# Nanobody design against a Micromonospora phosphopantetheine-binding protein

Target sequence: MSADDSNLAAVTDVFEEVLGKKVGPDDNFFKLGGHSLLVVQAIALLRHAHSLKVPARQFLDQGTPAAIAGACTVVERPRTEHHRDEMTAGR

Starting nanobody (VHH) sequence: QVQLQESGGGLVQAGGSLRLSCTTSGLTFSIYILSWFRQAPGEEREFVGAINSSGSWTDYADSVKGRFTISRDNAKNTFYLQMNSLKTEDTAVYYCAALVFDDDDPYNYRLYWGQGTQVTVSS

Backbone model:
């Protein structure tokens, strides 16, 4: 699975969790009932559950899962010496 | 620093109109989304509507579409919520909020809140 495909799945899952409805790759966050509080929640969930850092302005510029996934960067997860697989996406 | 202050709340009969103001400081030349929220007693804050810093788009909750309009007067650093055809279920404390984006670091943002203004719609 490419990094872009993995990021799209993660962003889609976060949108669905935060908005409480099914979300497609071109659905705009604000047109689905998103707002500033939910932007903050989505950013936090991407970071903490998926290790994705998202440009917050991307929600304003083009707030679709596809566009946000294309703008995300993967942050290195905290690791122990004995526990975690290496991340497959670039840093 | 960014400061937001709501005003214009009050008591109004159902079917009436009211205009709220959100006077801002510290937003000039910033990129932001300015939003109105409301909170009835015992309920979570509910989104009402938003406008971006350029004014290129607005958005509204379904419950207020066609009745509420956001506008602004840049000379006065003030945003407005025009509320028409008011219903008793519009009774709440109304807040303005600004989600402000950093020009130099696209990952940074701040969310600022006003202190709220009470709107009471009587039957």
């Amino acid at each position: 699975m490419s990094a872009d495909d993995s990021n799209l799945a993660a962003v889609t899952d976060v949108f669905e969790e935060v908005l409480g409805k099914k979300v497609g790759p071109d659905d705009n966050f604000f047109k689905l009932g998103g707002h500033s509080l939910l932007v903050v929640q989505a950013i936090a969930l991407l970071r903490h559950a998926h290790s994705l850092k998202v440009p917050a302005r991307q929600f304003l510029d083009q707030g679709t899962p596809a566009a946000i996934a294309g703008a995300c960067t993967v942050v290195e997860r905290p690791r122990t010496e004995h526990h975690r697989d290496e991340m497959t996406a670039g840093r | 620093q960014v400061q937001l202050q709501e005003s214009g709340g009050g008591l109004v009969q159902a079917g009436g109109s009211l205009r709220l103001s959100c006077t801002t400081s510290g937003l000039t030349f910033s990129i932001y989304i300015l939003s109105w929220f409301r909170q009835a007693p015992g309920e979570e804050r509910e989104f009402v509507g938003a406008i971006n810093s350029s004014g290129s788009w607005t958005d509204y909750a379904d419950s207020v579409k066609g009745r509420f309009t956001i506008s602004r007067d840049n000379a006065k650093n003030t945003f407005y919520l025009q509320m028409n055809s008011l219903k008793t279920e519009d009774t709440a404390v109304y807040y303005c909020a600004a989600l402000v984006f950093d020009d130099d670091d696209p990952y940074n943002y701040r969310l600022y809140w006003g202190q709220g203004t009470q709107v009471t719609v009587s039957s």

The site on this phosphopantetheine-binding protein is largely helical and hydrophobic. Target helices supply F30, S36, L37, V39, V40, I43, A56, R57 and L60, while loops add H35 and K53 to P55. The starting binder meets this surface with all three complementarity-determining regions (CDRs) and part of its framework. Numbering is sequential along each chain and follows no antibody scheme.

All structures and binding outcomes here come from computation, and none has been measured. Each design is made from, and compared with, the reference: the best design so far, initially the starting nanobody.

## 1. Binder position 99

Consider L to T at position 99: predicted affinity falls far below that of the reference. In CDR3, L99 rests against target S36 and V39. Threonine is shorter and more polar, so it may cover this patch poorly, although the variant has no reliable pose to confirm that.

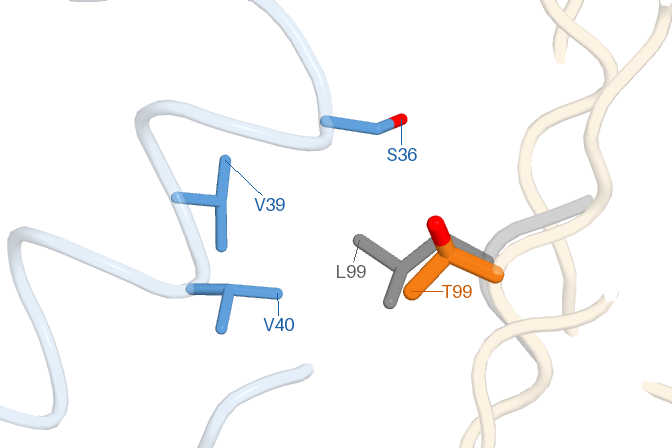
L to T at position 99, laid onto the reference pose, with the old side chain gray, the new one orange and target S36, V39 and V40 blue. Here and below, any dashes link polar atoms that lie close in one sampled model; some don't hold up in repeat predictions, and the text doesn't count them.

## 2. Binder position 107

For Y to N at position 107, the predicted effect on binding is a large decrease. This CDR3 tyrosine lies along the target loop of K53, V54 and P55. The variant cannot be placed with confidence, but asparagine plausibly offers too little surface to replace the ring.

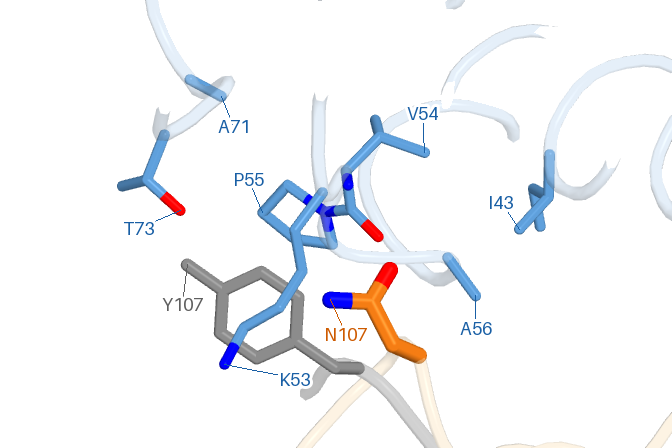
Y to N at position 107, laid onto the reference pose near target K53, V54 and P55.

## 3. Binder position 99

With L to N at position 99, the binder is predicted to perform far worse than the reference. No dependable pose emerges. Asparagine is close to leucine in size, which suggests that the patch at target S36 and V39 favors nonpolar character as well as bulk.

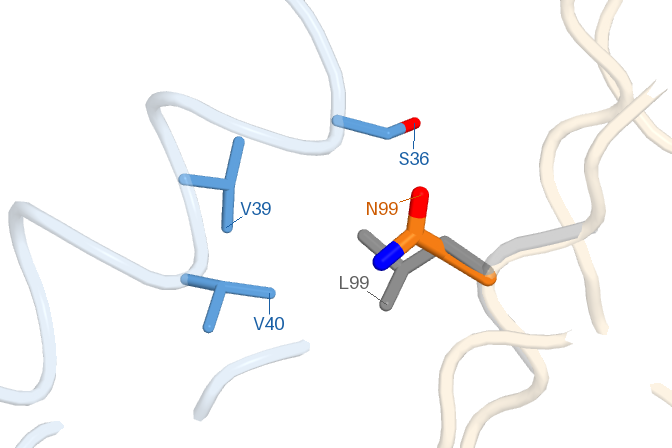
L to N at position 99, laid onto the reference pose beside target S36, V39 and V40.

## 4. Binder position 101

Consider F to H at position 101: modelled affinity is sharply lowered. In CDR3, F101 sits against target A56, R57 and L60. Histidine keeps a ring, but a smaller, polar one that probably suits alanine and leucine less well. Where the variant would sit is uncertain.

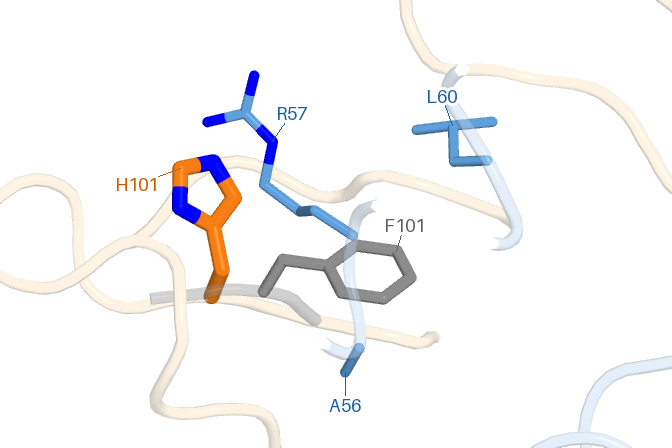
F to H at position 101, laid onto the reference pose with target A56, R57 and L60.

## 5. Binder position 99

For L to G at position 99, computed binding decreases. Glycine removes the side chain that meets target S36 and V39, and the resulting pose is unreliable. Lost packing is a likely cause, though the contacts do not explain why glycine costs less than threonine or asparagine.

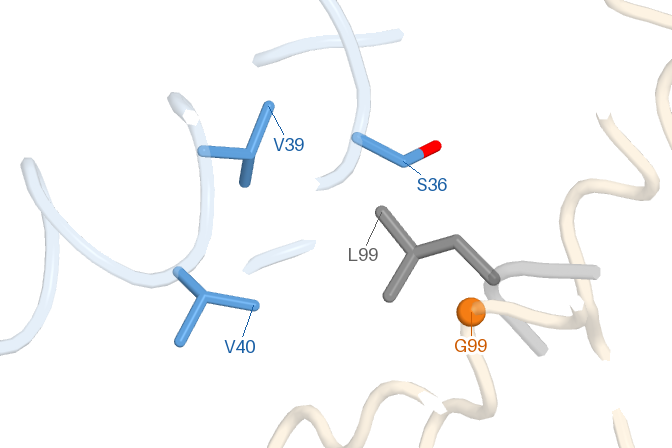
L to G at position 99, with target S36, V39 and V40.

## 6. Binder position 33

The variant with I to Q at position 33 is predicted to perform worse than the reference. In CDR1, isoleucine touches both F30 and L60 of the target, whereas glutamine keeps only F30. Binder L111 gains contact with target L37, but this apparently does not make up for placing an amide in a hydrophobic spot.

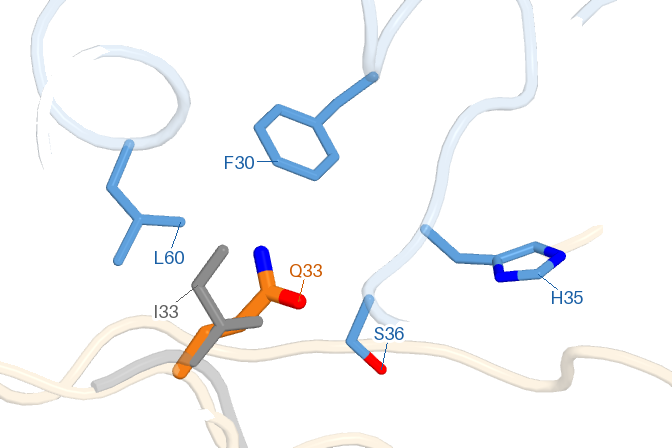
I to Q at position 33 near target F30 and L60, with the old binder laid onto the new pose.

## 7. Binder position 101

Consider F to P at position 101: expected affinity drops steeply. The ring that meets target A56, R57 and L60 is gone, and no trustworthy pose is found. As with histidine, the loss of a broad hydrophobic face may be responsible. Proline could also distort the CDR3 backbone.

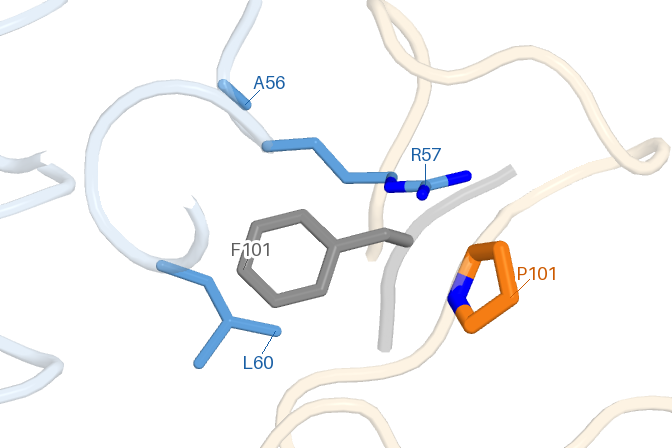
F to P at position 101, laid onto the reference pose beside target A56, R57 and L60.

## 8. Binder positions 107 and 111

For Y to F at position 107 with L to F at position 111, predicted binding shows a large decrease. In the reference, Y107 lies on target K53 to P55, while L111, also in CDR3, only grazes target S36, L37 and V40. The variant has no reliable placement, and this design alone cannot separate the lost hydroxyl from the added bulk.

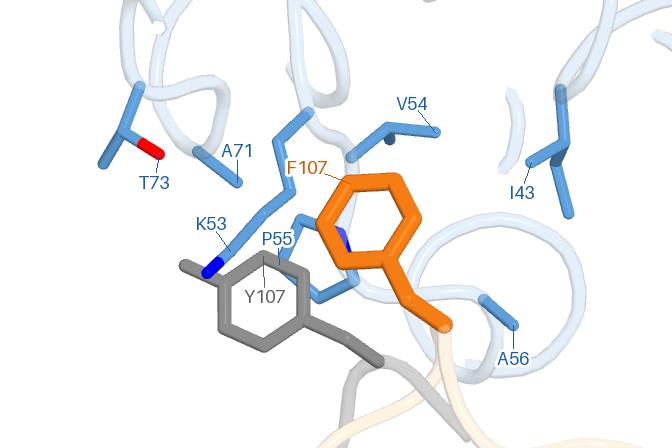
Y to F at position 107, laid onto the reference pose along target K53, V54 and P55.

## 9. Binder position 52

With N to S at position 52, the binder is modelled as performing far worse than the reference. This CDR2 asparagine only brushes target L60, and the serine variant yields no convincing pose. So light a contact does not explain so large a loss.

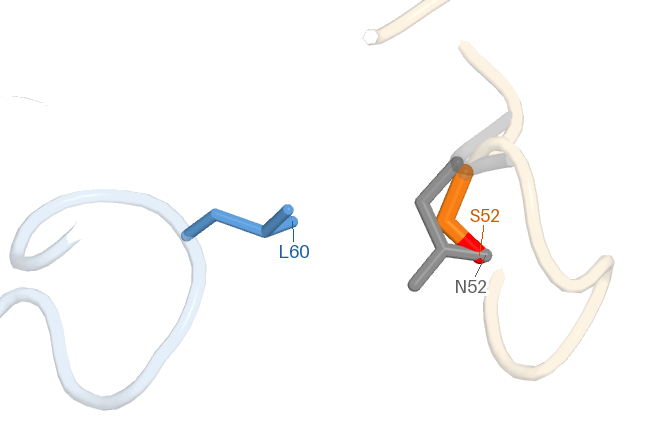
N to S at position 52, laid onto the reference pose near target L60.

## 10. Binder position 109

Consider Y to R at position 109: predicted affinity is greatly lowered. In CDR3, Y109 covers target V40, I43 and A56, all nonpolar. Burying arginine's charge there would probably be costly, although the variant's geometry is unresolved.

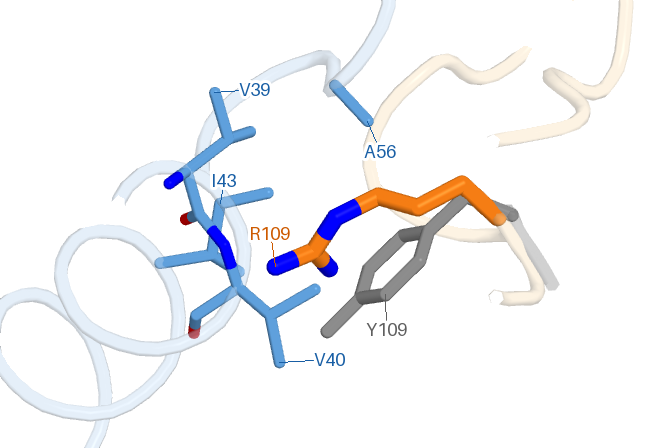
Y to R at position 109, laid onto the reference pose with target V40, I43 and A56.

## 11. Binder positions 101 and 107

For F to L at position 101 with Y to F at position 107, the computed result is a large decrease in binding. One change removes the ring facing target A56, R57 and L60, and the other removes a hydroxyl from the residue on target K53 to P55. No firm pose results, and either change or both could be responsible.

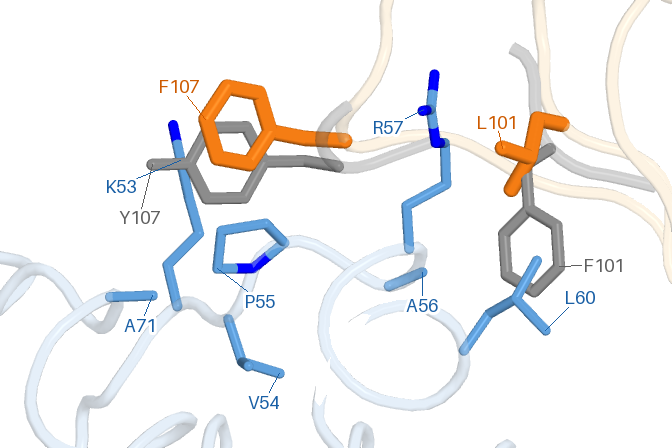
F to L at position 101 and Y to F at position 107, laid onto the reference pose near target K53 to R57 and L60.

## 12. Binder position 111

With L to F at position 111 alone, the binder is predicted to perform better than the reference. Where leucine only skims target S36, L37 and V40, phenylalanine packs against them, presumably because its larger ring fills a gap. This design becomes the reference.

The pose also shifts. Binder N52 gains hydrogen bonds to target D61 and the L60 backbone, and binder S54 also bonds to D61. In exchange, binder S35 loses its hydrogen bond to target S36, and binder F37 and F101 part from target H35 and R57, respectively. Design 8 differs from this one only by Y to F at position 107, so that change appears harmful in this setting.

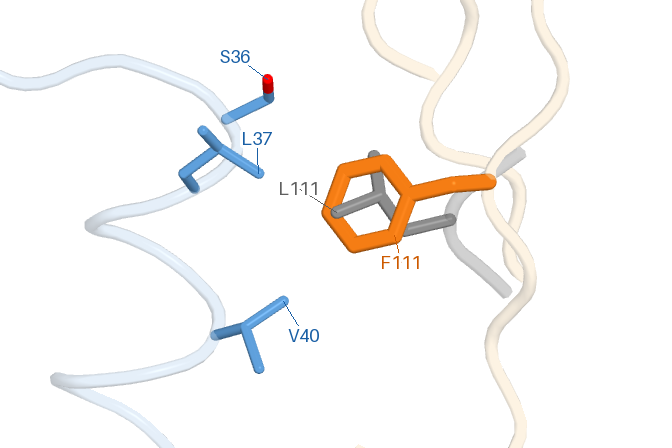
L to F at position 111, with target S36, L37 and V40.

## 13. Binder position 59

Consider D to T at position 59: modelled affinity is raised. The CDR2 aspartate makes only glancing contact with target F30 and G34. Threonine rests against F30 and hydrogen-bonds to its backbone. An uncharged side chain bearing both a methyl and a hydroxyl plausibly fits this aromatic edge better. The reference now carries T59 and F111.

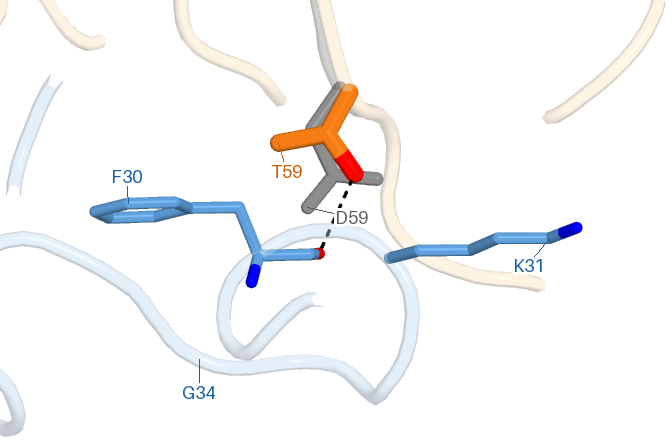
D to T at position 59, with target F30, K31 and G34.

## 14. Binder positions 32 and 107

For Y to K at position 32 with Y to F at position 107, predicted binding decreases greatly. Position 32, in CDR1, hardly reaches target L60 with either side chain. Binder Y107 contacts target I43, R47 and K53 in the reference, whereas F107 lies on K53, V54 and P55 in a shifted pose.

Binder N52 and S54 lose their hydrogen bonds to target L60 and D61, respectively, and binder F101 leaves target I43. Bonds return from binder S35 to target S36 and between the backbones of binder P106 and target A56, apparently without compensating. Neither change can be singled out.

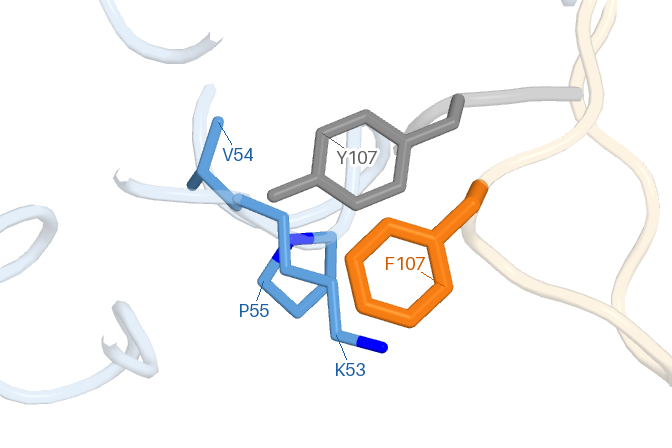
Y to F at position 107 near target K53, V54 and P55, with the old binder laid onto the new pose.

## 15. Binder positions 106 and 107

The variant with P to T at position 106 and Y to F at position 107 is predicted to outperform the reference. In CDR3, P106 contacts target I43, K53 and V54. Threonine meets I43, V54 and A56 and adds a hydrogen bond to the V54 backbone. The ring at position 107 keeps target R47 and K53 and trades I43 for V75.

Binder D105 also gains a salt bridge with target K53, and binder S35 regains its bond to target S36. Replacing proline may let the loop settle in a way that accommodates phenylalanine, but the credit belongs to the pair. Both changes enter the reference.

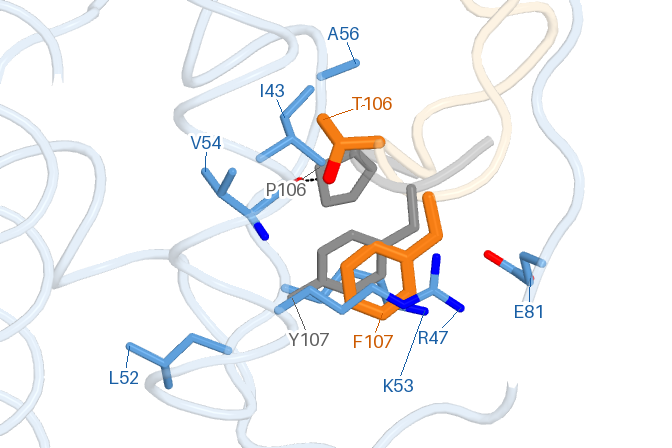
P to T at position 106 and Y to F at position 107 near target I43, R47, K53 and V54, with the old binder laid onto the new pose.

## 16. Binder positions 31 and 99

Consider I to Y at position 31 with L to S at position 99: expected affinity is lowered. In CDR1, tyrosine keeps target A56 and R57 and adds D61. Serine scarcely reaches target S36, where leucine covers S36, V39 and V40.

As the pose shifts, binder D103 takes over from D104 in bonding to the target A56 backbone, binder F101 trades target A56 for V39, and binder D105 gains a salt bridge with target R47. Earlier designs make the loss of L99 the likelier cause, though it is not isolated here.

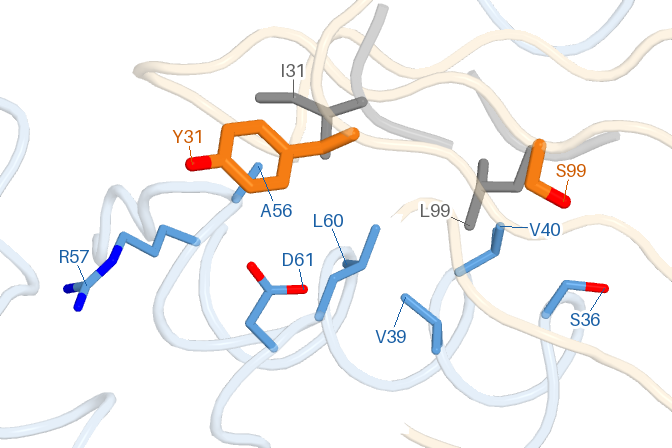
I to Y at position 31 and L to S at position 99, with target S36, V39, V40, A56, R57 and D61.

## 17. Binder positions 101 and 111

For F to A at position 101 with F to N at position 111, the modelled effect on binding is a large decrease. Binder F101 packs against target I43, A56 and L60, while alanine merely grazes A56. Binder F111 covers target S36 and L37 and shares a backbone hydrogen bond with target E86, while asparagine just brushes L37.

The pose moves, bringing binder I31 onto target L60 and binder Y109 onto target I43. These gains seem insufficient to replace two hydrophobic rings, whose separate contributions remain unknown.

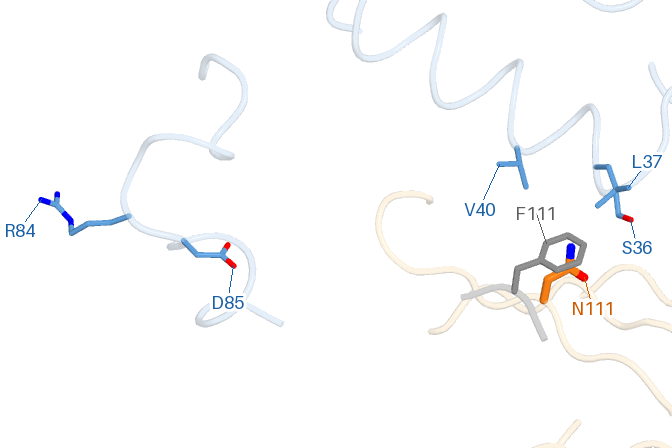
F to N at position 111, with target S36, L37, V40, R84 and D85.

## 18. Binder position 112

With Y to L at position 112, the binder is predicted to perform on par with the reference. This CDR3 tyrosine rests on target E86 and hydrogen-bonds to it, while leucine makes no lasting target contact. The interaction may add little, perhaps because water can satisfy the same polar groups. The reference keeps Y112.

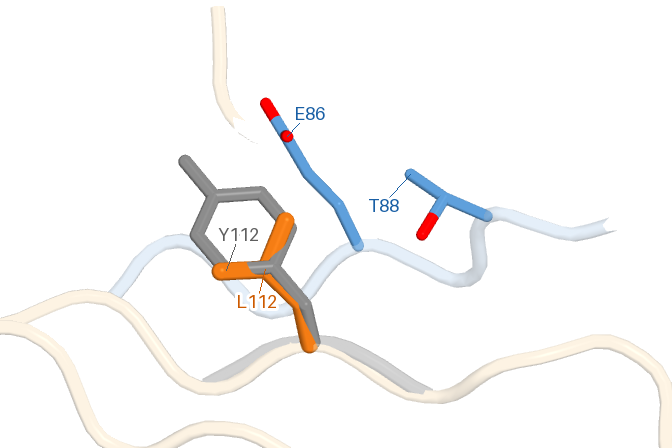
Y to L at position 112, with target E86 and T88.

## The resulting binder

Design 15 is the best overall, with predicted binding far better than the start and a confidently modelled interface. It carries D to T at position 59, P to T at position 106, Y to F at position 107 and L to F at position 111.

Final sequence: QVQLQESGGGLVQAGGSLRLSCTTSGLTFSIYILSWFRQAPGEEREFVGAINSSGSWTTYADSVKGRFTISRDNAKNTFYLQMNSLKTEDTAVYYCAALVFDDDDTFNYRFYWGQGTQVTVSS

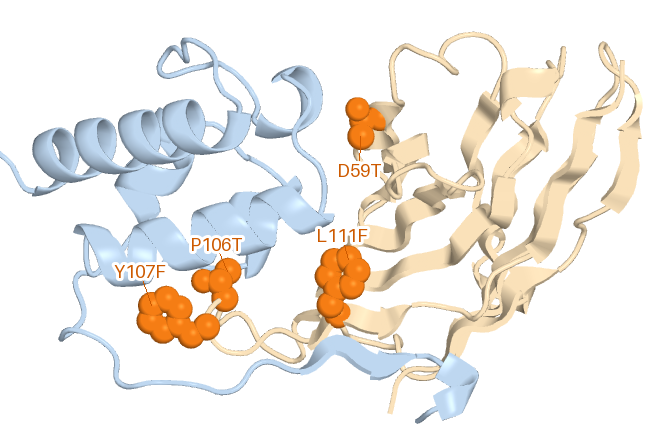
The whole final complex, with the target pale blue, the binder pale orange and the side chains that differ from the start as orange spheres.

## What this target wants

The predictions favor a hydrophobic core on the binder: I33 against target F30 and L60, L99 against S36, V39 and V40, F101 against I43, A56 and L60, Y109 against V40, and F111 against S36 and L37.

Around that core they favor neutral hydrogen-bonding side chains: binder N52 at target L60 and D61, binder T59 at the target F30 backbone, and binder T106 at the target V54 backbone. Position 107 appears to need an aromatic ring, with phenylalanine favored only alongside T106. Position 112 accepts either tyrosine or leucine.

The predictions disfavor smaller, more polar or charged replacements in the core, especially at positions 99 and 101, as well as shortening binder N52 to serine.